Substitutions in a minibinder against a bacterial peroxiredoxin

A catalytic cysteine, the residue that attacks peroxides, lies within the site addressed here on a bacterial thioredoxin-dependent peroxiredoxin. The binder has 79 residues and meets this site mainly through its first two helices. All structures and binding outcomes below are computational predictions, and none comes from an assay.

Target sequence: MLKKGDAAPVFTAKASLAGNEFNFSLKKSLAKGPVVVYFYPSAYTGGCDAEAHSFAEMKDKFTAAGATIIGVSGDDIKRLNTFSADPDYCAGKFAVASDSEGKIAATYGLTINPSKLGMKDIRGIELNHGFIPRTTYVIGKNGKIIAVFSSETDHISPIEHVEKSLAIVKAL

Starting binder: MPSFDEVADRIVRRLRRFARARGFSPRESRRLALRGYIALLRRQRARYGSFAAFESEEDFGLSDDEELRAFLDEVIRLR

Predicted structure:
Amino acid sequence: MLKKGDAAPVFTAKASLAGNEFNFSLKKSLAKGPVVVYFYPSAYTGGCDAEAHSFAEMKDKFTAAGATIIGVSGDDIKRLNTFSADPDYCAGKFAVASDSEGKIAATYGLTINPSKLGMKDIRGIELNHGFIPRTTYVIGKNGKIIAVFSSETDHISPIEHVEKSLAIVKAL
Amino acid sequence: MPSFDEVADRIVRRLRRFARARGFSPRESRRLALRGYIALLRRQRARYGSFAAFESEEDFGLSDDEELRAFLDEVIRLR
């Protein structure tokens, strides 16, 4: 797992904002300001839904601080198109990117957890992709990791990821 | 031991079942369950000063269905 002061691996990924697909570039986003990259296990699961809802609620505060939010999970882009637009979750406020092969997570040193047979999301749809551990990186304009926190190792809840990342970008 | 995300999923599904039992649609039940879970997380932060990863519903003090229904009732009242 990467740490504070490390160079953040740049990436491009298919992403969705308000149901609209685009190619996200971390490098281009960093040229505009700090970026909060939050990895999460899967769309339409309890903790991930709470996290997305909370980021959407705080979006204007992140924008006022000059920060971009990008969520990253193993979900395919079709699942993310629905999730990104859903008013209960991302609400069209920020983009989510697909890392269906786990390559982005691997470059950040994250270990992907395999899905279990028969596991279903809150809608009853089968989950069949790897789950990325909930981990947030706050990345500065210079491409360096300013902060990293993990639910598993730092024992923080999904909504704490939102609150802590906002506090960091506001203090920049 | 179950992960924090597994516990979160169980709590949300229990809240959703209670909402469904009260006649709410599938979509509204998911919405109410989510809001109930967020309210629970905020209560835990206020009580313990953090959202420390709790690995069971018992760690949230919500093994009793009556308490979980009370959280949902509050969310319904405020909608």
């Amino acid at each position: 797992m990467l740490k504070k002061g490390d160079a953040a691996p740049v990436f491009t990924a298919k992403a969705s904002l308000a149901g609209n697909e685009f190619n996200f570039s971390l490098k281009k986003s960093l040229a505009k300001g700090p970026v909060v990259v939050y990895f999460y296990p899967s769309a339409y699961t309890g903790g991930c839904d709470a996290e997305a809802h909370s980021f959407a609620e705080m979006k204007d505060k992140f924008t006022a601080a000059g920060a971009t939010i990008i969520g990253v999970s193993g979900d395919d882009i079709k699942r993310l198109n629905t999730f990104s637009a859903d008013p209960d979750y991302c609400a069209g406020k920020f983009a989510v990117a697909s890392d269906s092969e786990g390559k982005i997570a691997a470059t950040y040193g994250l270990t992907i957890n395999p899905s279990k047979l028969g596991m279903k999301d809150i809608r009853g749809i089968e989950l069949n992709h790897g789950f990325i551990p909930r981990t947030t990186y706050v990345i500065g304009k210079n491409g360096k990791i300013i902060a990293v926190f993990s639910s598993e190792t730092d024992h923080i809840s999904p909504i704490e990821h939102v609150e802590k990342s906002l506090a960091i970008v506001k203090a920049l | 031991m179950p992960s924090f995300d597994e516990v979160a999923d169980r709590i949300v599904r229990r809240l959703r079942r209670f909402a469904r039992a009260r006649g709410f649609s599938p979509r509204e039940s998911r919405r109410l369950a989510l809001r109930g879970y967020i309210a629970l997380l905020r209560r835990q932060r206020a009580r313990y000063g953090s959202f420390a990863a709790f690995e069971s519903e018992e760690d949230f003090g919500l093994s009793d269905d009556e308490e979980l229904r009370a959280f949902l009732d509050e969310v319904i009242r405020l909608r």

Each candidate introduces substitutions into the current lead, initially the starting binder, and is compared with it.

The first candidate carries R30H in helix 2, where the arginine rests against target I122 and R123. With R30H, the predicted association with the target seems to deteriorate. The histidine keeps I122 and hydrogen-bonds to target Y89 but loses R123, suggesting that arginine's reach matters more than the new bond.

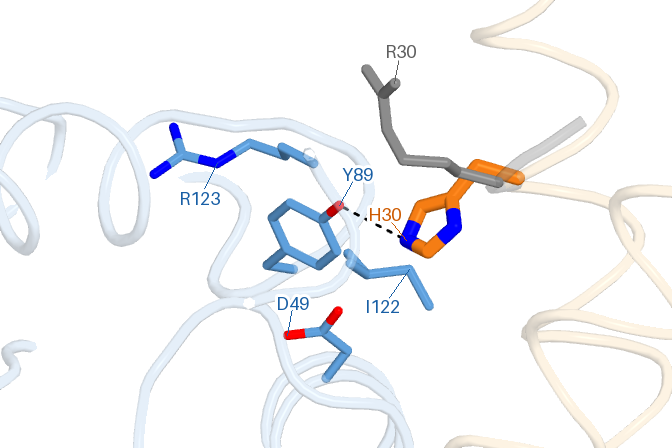
R30H near target Y89, I122 and R123, with the old side chain in gray, the new one in orange and target residues in blue. Each close-up shows one of several predicted models, with close polar atoms joined by dashes; only those that persist from model to model count as bonds in the text.

The next pairs R13M with R27F. Binder R13, in helix 1, touches target I122 and hydrogen-bonds to the backbone of K120 and D121, while binder R27, in helix 2, forms salt bridges with target D86 and D88. Modelling places the pair below the current lead. No reliable bound arrangement emerges. Losing the charge that faces the aspartates is a plausible cause, but neither substitution is isolated.

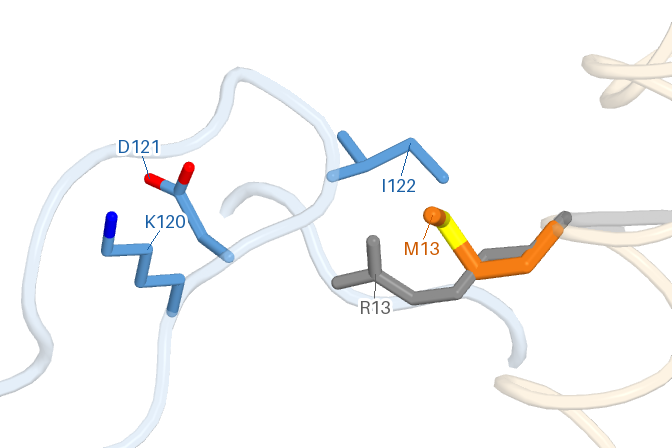
R13M beside target K120, D121 and I122.

D5N and L34R come together. Binder D5, in helix 1, forms a salt bridge with target R134, and binder L34, in helix 2, packs against target D49, A50 and Y89. Their predicted affinity trails that of the current lead. N5 holds R134 by only a hydrogen bond. R34 gains a salt bridge to target D88 but leaves Y89, and binder R42 loses target E57. Either substitution could be responsible.

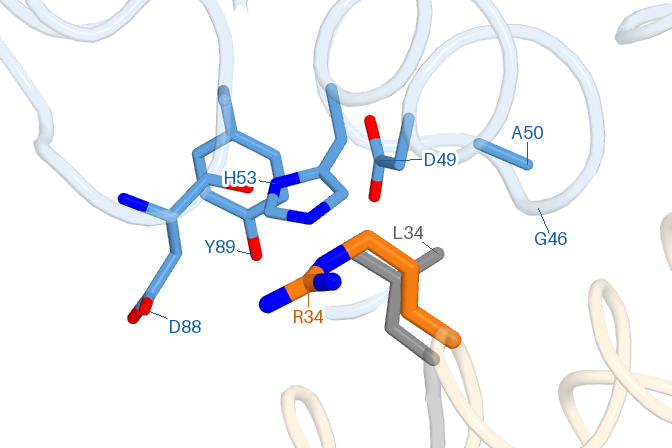
L34R among target D49, A50, H53, D88 and Y89.

R13H replaces the arginine that bonds to the target backbone at K120 and D121. The predicted result is binding essentially unaffected, and the lead stays. Histidine still touches target I122 without those hydrogen bonds, so they appear dispensable.

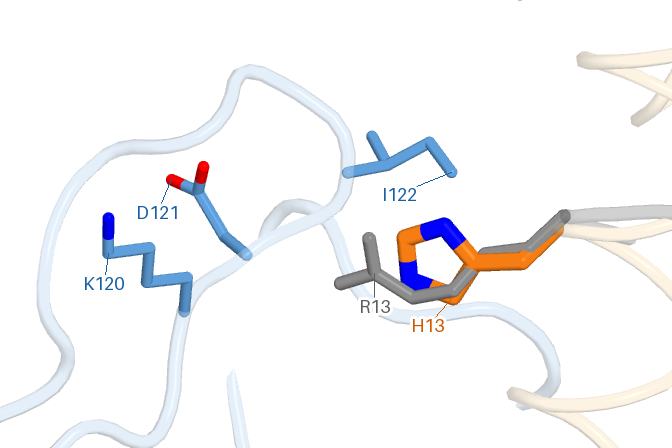
R13H beside target K120, D121 and I122.

D9N alters a helix 1 aspartate that only grazes target T45 and G46. With D9N, the modelled association seems to improve, and this candidate becomes the current lead. The asparagine hydrogen-bonds to the G46 backbone, and binder M1 settles against target M119 and F131. A neutral amide, able to donate hydrogen bonds, probably suits this backbone better than a carboxylate.

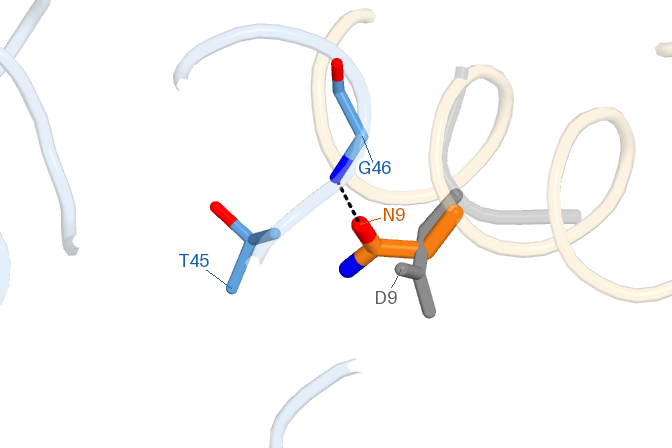
D9N next to target T45 and G46.

R42M is combined with G49R. Binder R42, in helix 2, forms a salt bridge with target E57, and the loop glycine lies at the edge of target E160. The calculation puts this candidate below the current lead. M42 packs against target I159 instead, and R49 merely brushes target H155. The lost salt bridge is a likely contributor.

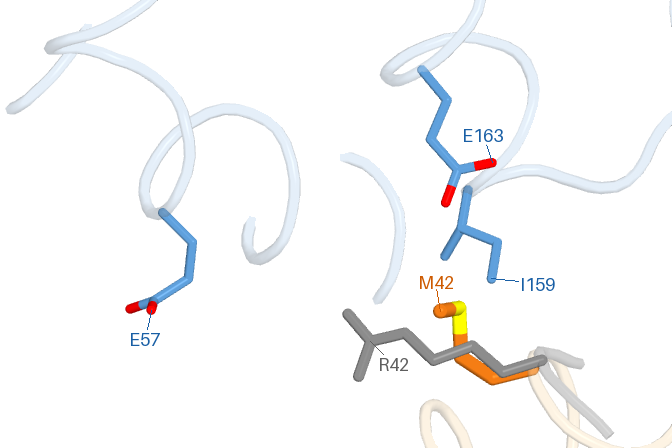
R42M with target E57, I159 and E163.

M1A and R45Y change the terminal methionine, which lies on target M119 and F131, and a helix 2 arginine, which touches target E160 and pairs with E163. The expected affinity falls short of the current lead's. A1 makes no lasting contact, and Y45 keeps E160 without the salt bridge. Either loss could account for the decline.

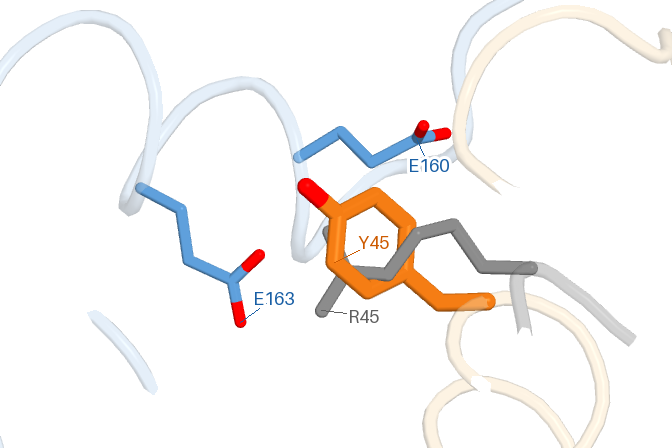
R45Y facing target E160 and E163.

A8L enlarges a helix 1 alanine that sits against target G46. The prediction for A8L is much poorer binding. Leucine finds no stable contact, binder N9 shifts from the target's G46 backbone to T45 and G47, and binder M1 leaves its patch. The helix probably approaches too closely here to admit a larger side chain.

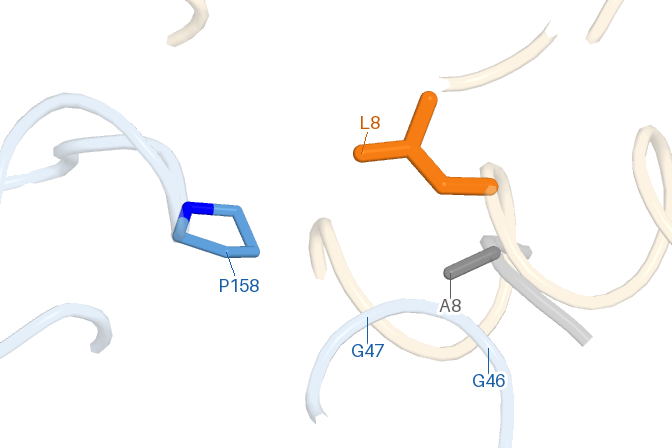
A8L near target G46, G47 and P158.

R16P replaces a helix 1 arginine that packs against target I122 and hydrogen-bonds to its backbone. With R16P, the computed association seems to weaken. Proline keeps the packing but not the bond, and binder N9 and M1 again lose their usual partners. Proline lacks a backbone NH and may distort the helix.

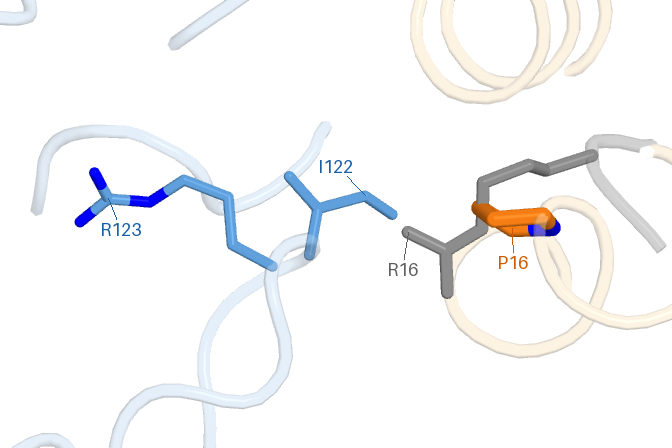
R16P beside target I122 and R123.

R31E and I38F both fall in helix 2. Binder R31 forms a salt bridge with target D88, and binder I38 fits against target A50, H53 and I159. Modelling places the pair far below the current lead. The complex has no dependable predicted geometry. Repulsion from D88 and crowding by the ring are both plausible and cannot be separated.

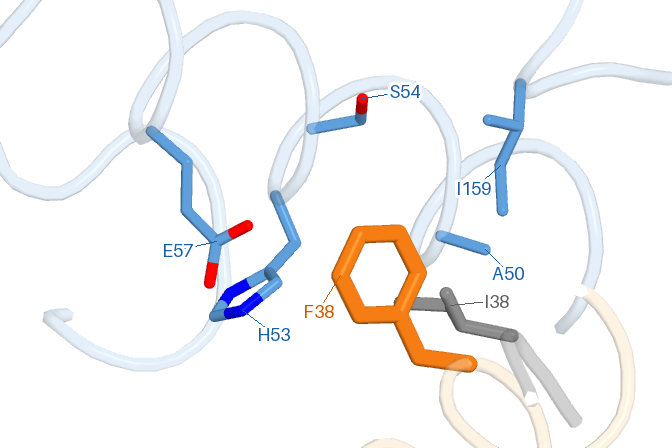
I38F among target A50, H53, S54, E57 and I159.

R35F replaces a helix 2 arginine with no consistent target contact. Its predicted affinity exceeds that of the current lead, and it is carried forward alongside D9N. The phenylalanine packs against target H53, and binder Y37 gains contact with target G46. An aromatic ring probably offers the histidine a better surface than the flexible arginine does.

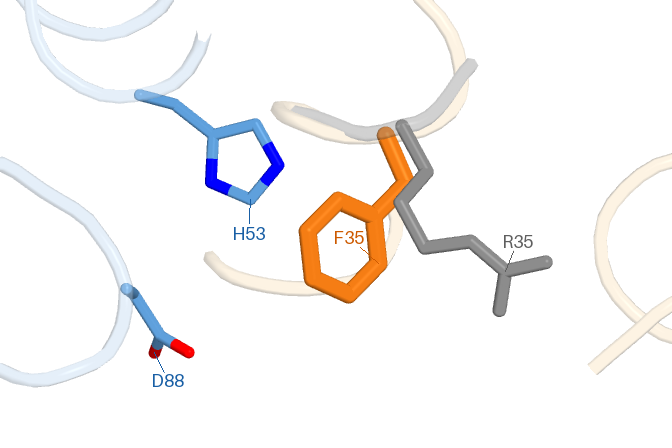
R35F near target H53 and D88.

A52Y enlarges a loop alanine that skims target H155. The computed verdict is poorer binding. Tyrosine gains no steady partner, while binder M1 and P2 lose target P41. The local contacts do not explain this distant change.

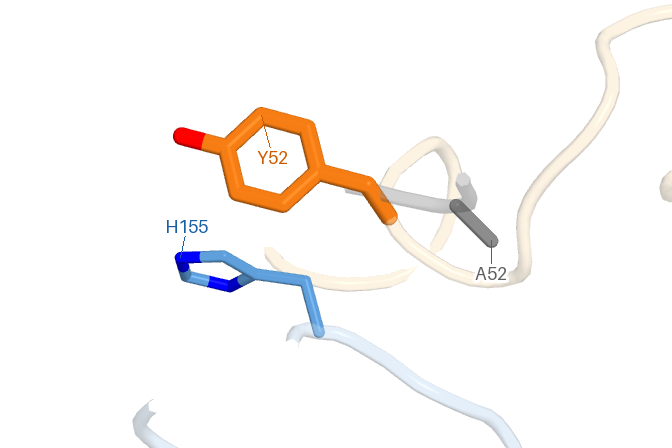
A52Y near target H155.

R13M returns, now with R30T. In this lead, binder R13 bonds to the target's K120 backbone and binder R30 rests on target I122 and R123. With both substitutions, the predicted association seems to deteriorate. M13 touches I122, but T30 hardly reaches the target and binder R16 loses I122. Since R13H is tolerated and R30H is not, shortening position 30 is the likelier cause, though unproven.

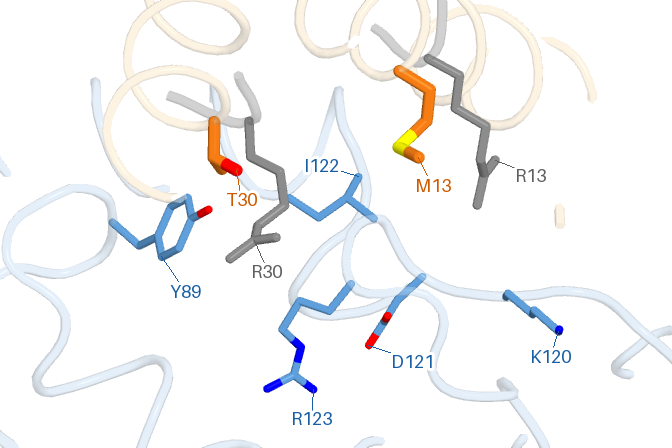
R13M and R30T with target Y89, K120, D121, I122 and R123.

L41M and R45E alter helix 2, where the leucine covers target S157, P158 and I159 and the arginine pairs with target E163. The calculation puts them far below the current lead. M41 loses P158, and E45 brings a negative charge close to target E160 and E163. Repulsion probably contributes, although the methionine may share the cost.

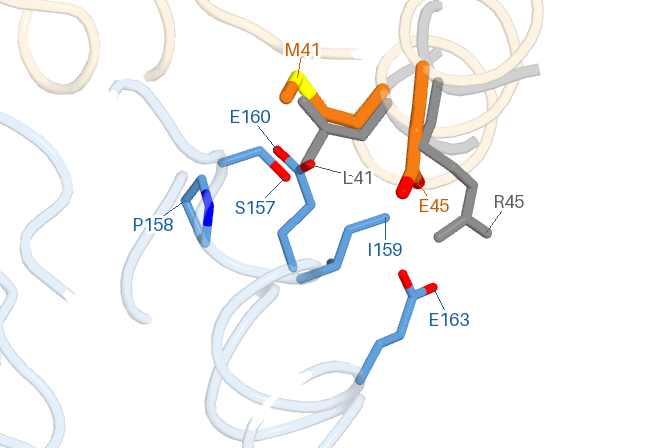
L41M and R45E along target S157, P158, I159, E160 and E163.

R42Y replaces the binder's salt-bridge partner for target E57, with no accompanying substitution. Its expected affinity trails that of the current lead. Like methionine earlier, tyrosine turns to target I159, suggesting that nonpolar packing cannot make up for the charge pair.

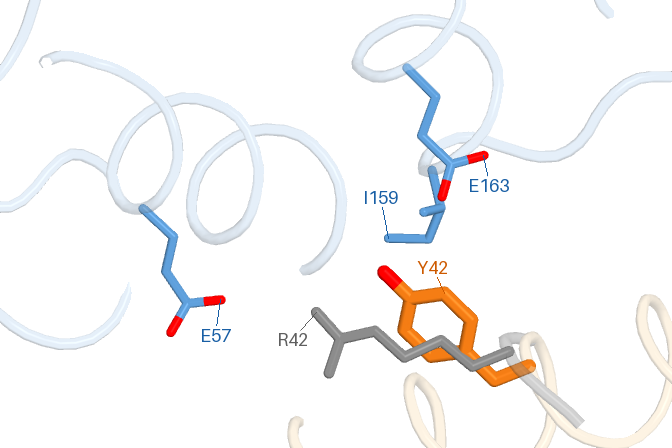
R42Y with target E57, I159 and E163.

V12S and F51P change a helix 1 valine that packs against target G46 and I122 and a loop phenylalanine that now only grazes target H155 and E160. The predicted result is improved binding, and both enter the current lead. S12 makes little contact, whereas P51 nestles against target H155 and I156. Proline may stiffen the loop in a useful shape, but neither substitution can be credited alone.

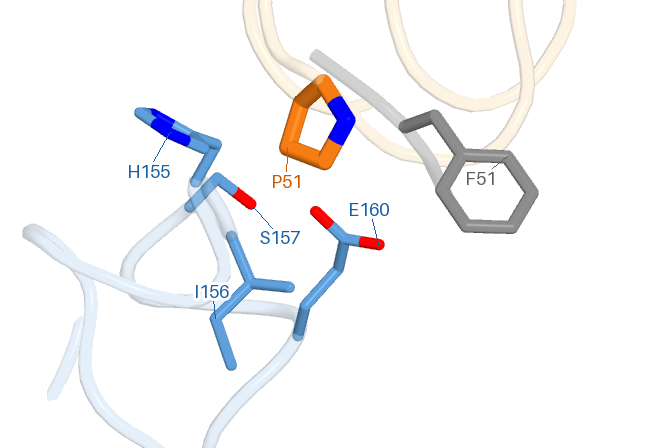
F51P near target H155, I156, S157 and E160.

N9R is paired with E28A. Binder N9 bonds to the target's G46 backbone, and binder E28, in helix 2, has no stable target contact. With this pair, the modelled association seems to weaken. R9 reaches target M119 and gives up the bond, binder M1 loses its contacts, and A28 remains uninvolved. The long arginine may displace M1, though its effect is not isolated.

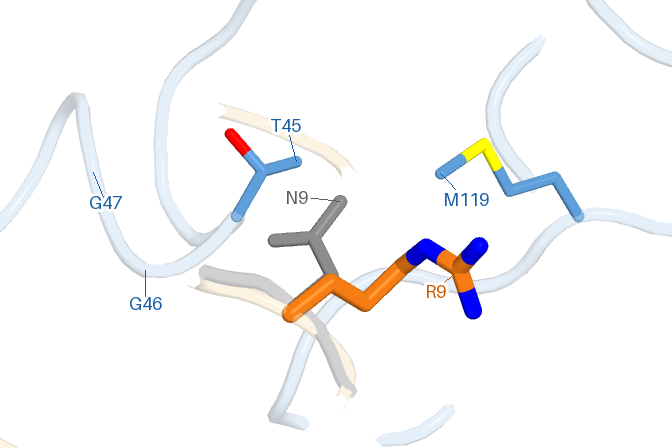
N9R near target T45, G46, G47 and M119.

A52Y is tried in the lead containing P51, where the alanine still just skims target H155. Modelling places it far below the current lead. Tyrosine now packs against target S151 and H155, yet binder M1 loses target P41, M119 and F131. In both backgrounds, bulk here accompanies lost contacts at the binder's N terminus, perhaps by shifting how it sits.

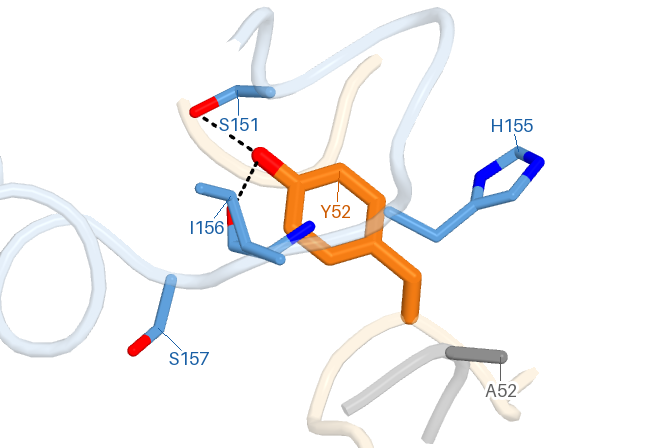
A52Y with target S151, H155, I156 and S157.

The best design overall carries D9N, V12S, R35F and F51P. It is predicted to bind far better than the starting binder, with a confidently modelled interface.

Final binder: MPSFDEVANRISRRLRRFARARGFSPRESRRLALFGYIALLRRQRARYGSPAAFESEEDFGLSDDEELRAFLDEVIRLR

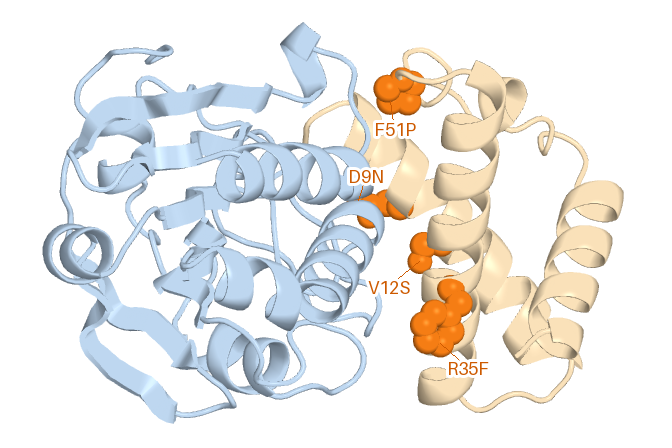
The final complex, with the target in pale blue, the binder in pale orange and side chains that differ from the start as orange spheres.

The predictions favor a close fit at target G46, just before the catalytic C48, with a small residue at binder position 8 and a neutral amide at position 9. Binder M1 and P2 cover the surface around target P41, and many weaker candidates lose M1 contacts. Along helix 2, binder L34, I38 and L41 supply nonpolar packing from target A50 to I159, joined by an aromatic ring at position 35 against target H53. Binder R16 and the long side chain of R30 meet target I122, while position 13 tolerates histidine. Proline at binder position 51 fits target H155 and I156, with support only in combination with V12S.

The predictions also favor complementary charges: binder R42 against target E57 most clearly and, on evidence from paired substitutions, binder R27 and R31 against target D86 and D88, binder R45 against target E163, and binder D5 against target R134. They disfavor bulk at binder positions 8 and 52, proline at position 16, and acidic side chains facing the target's carboxylates.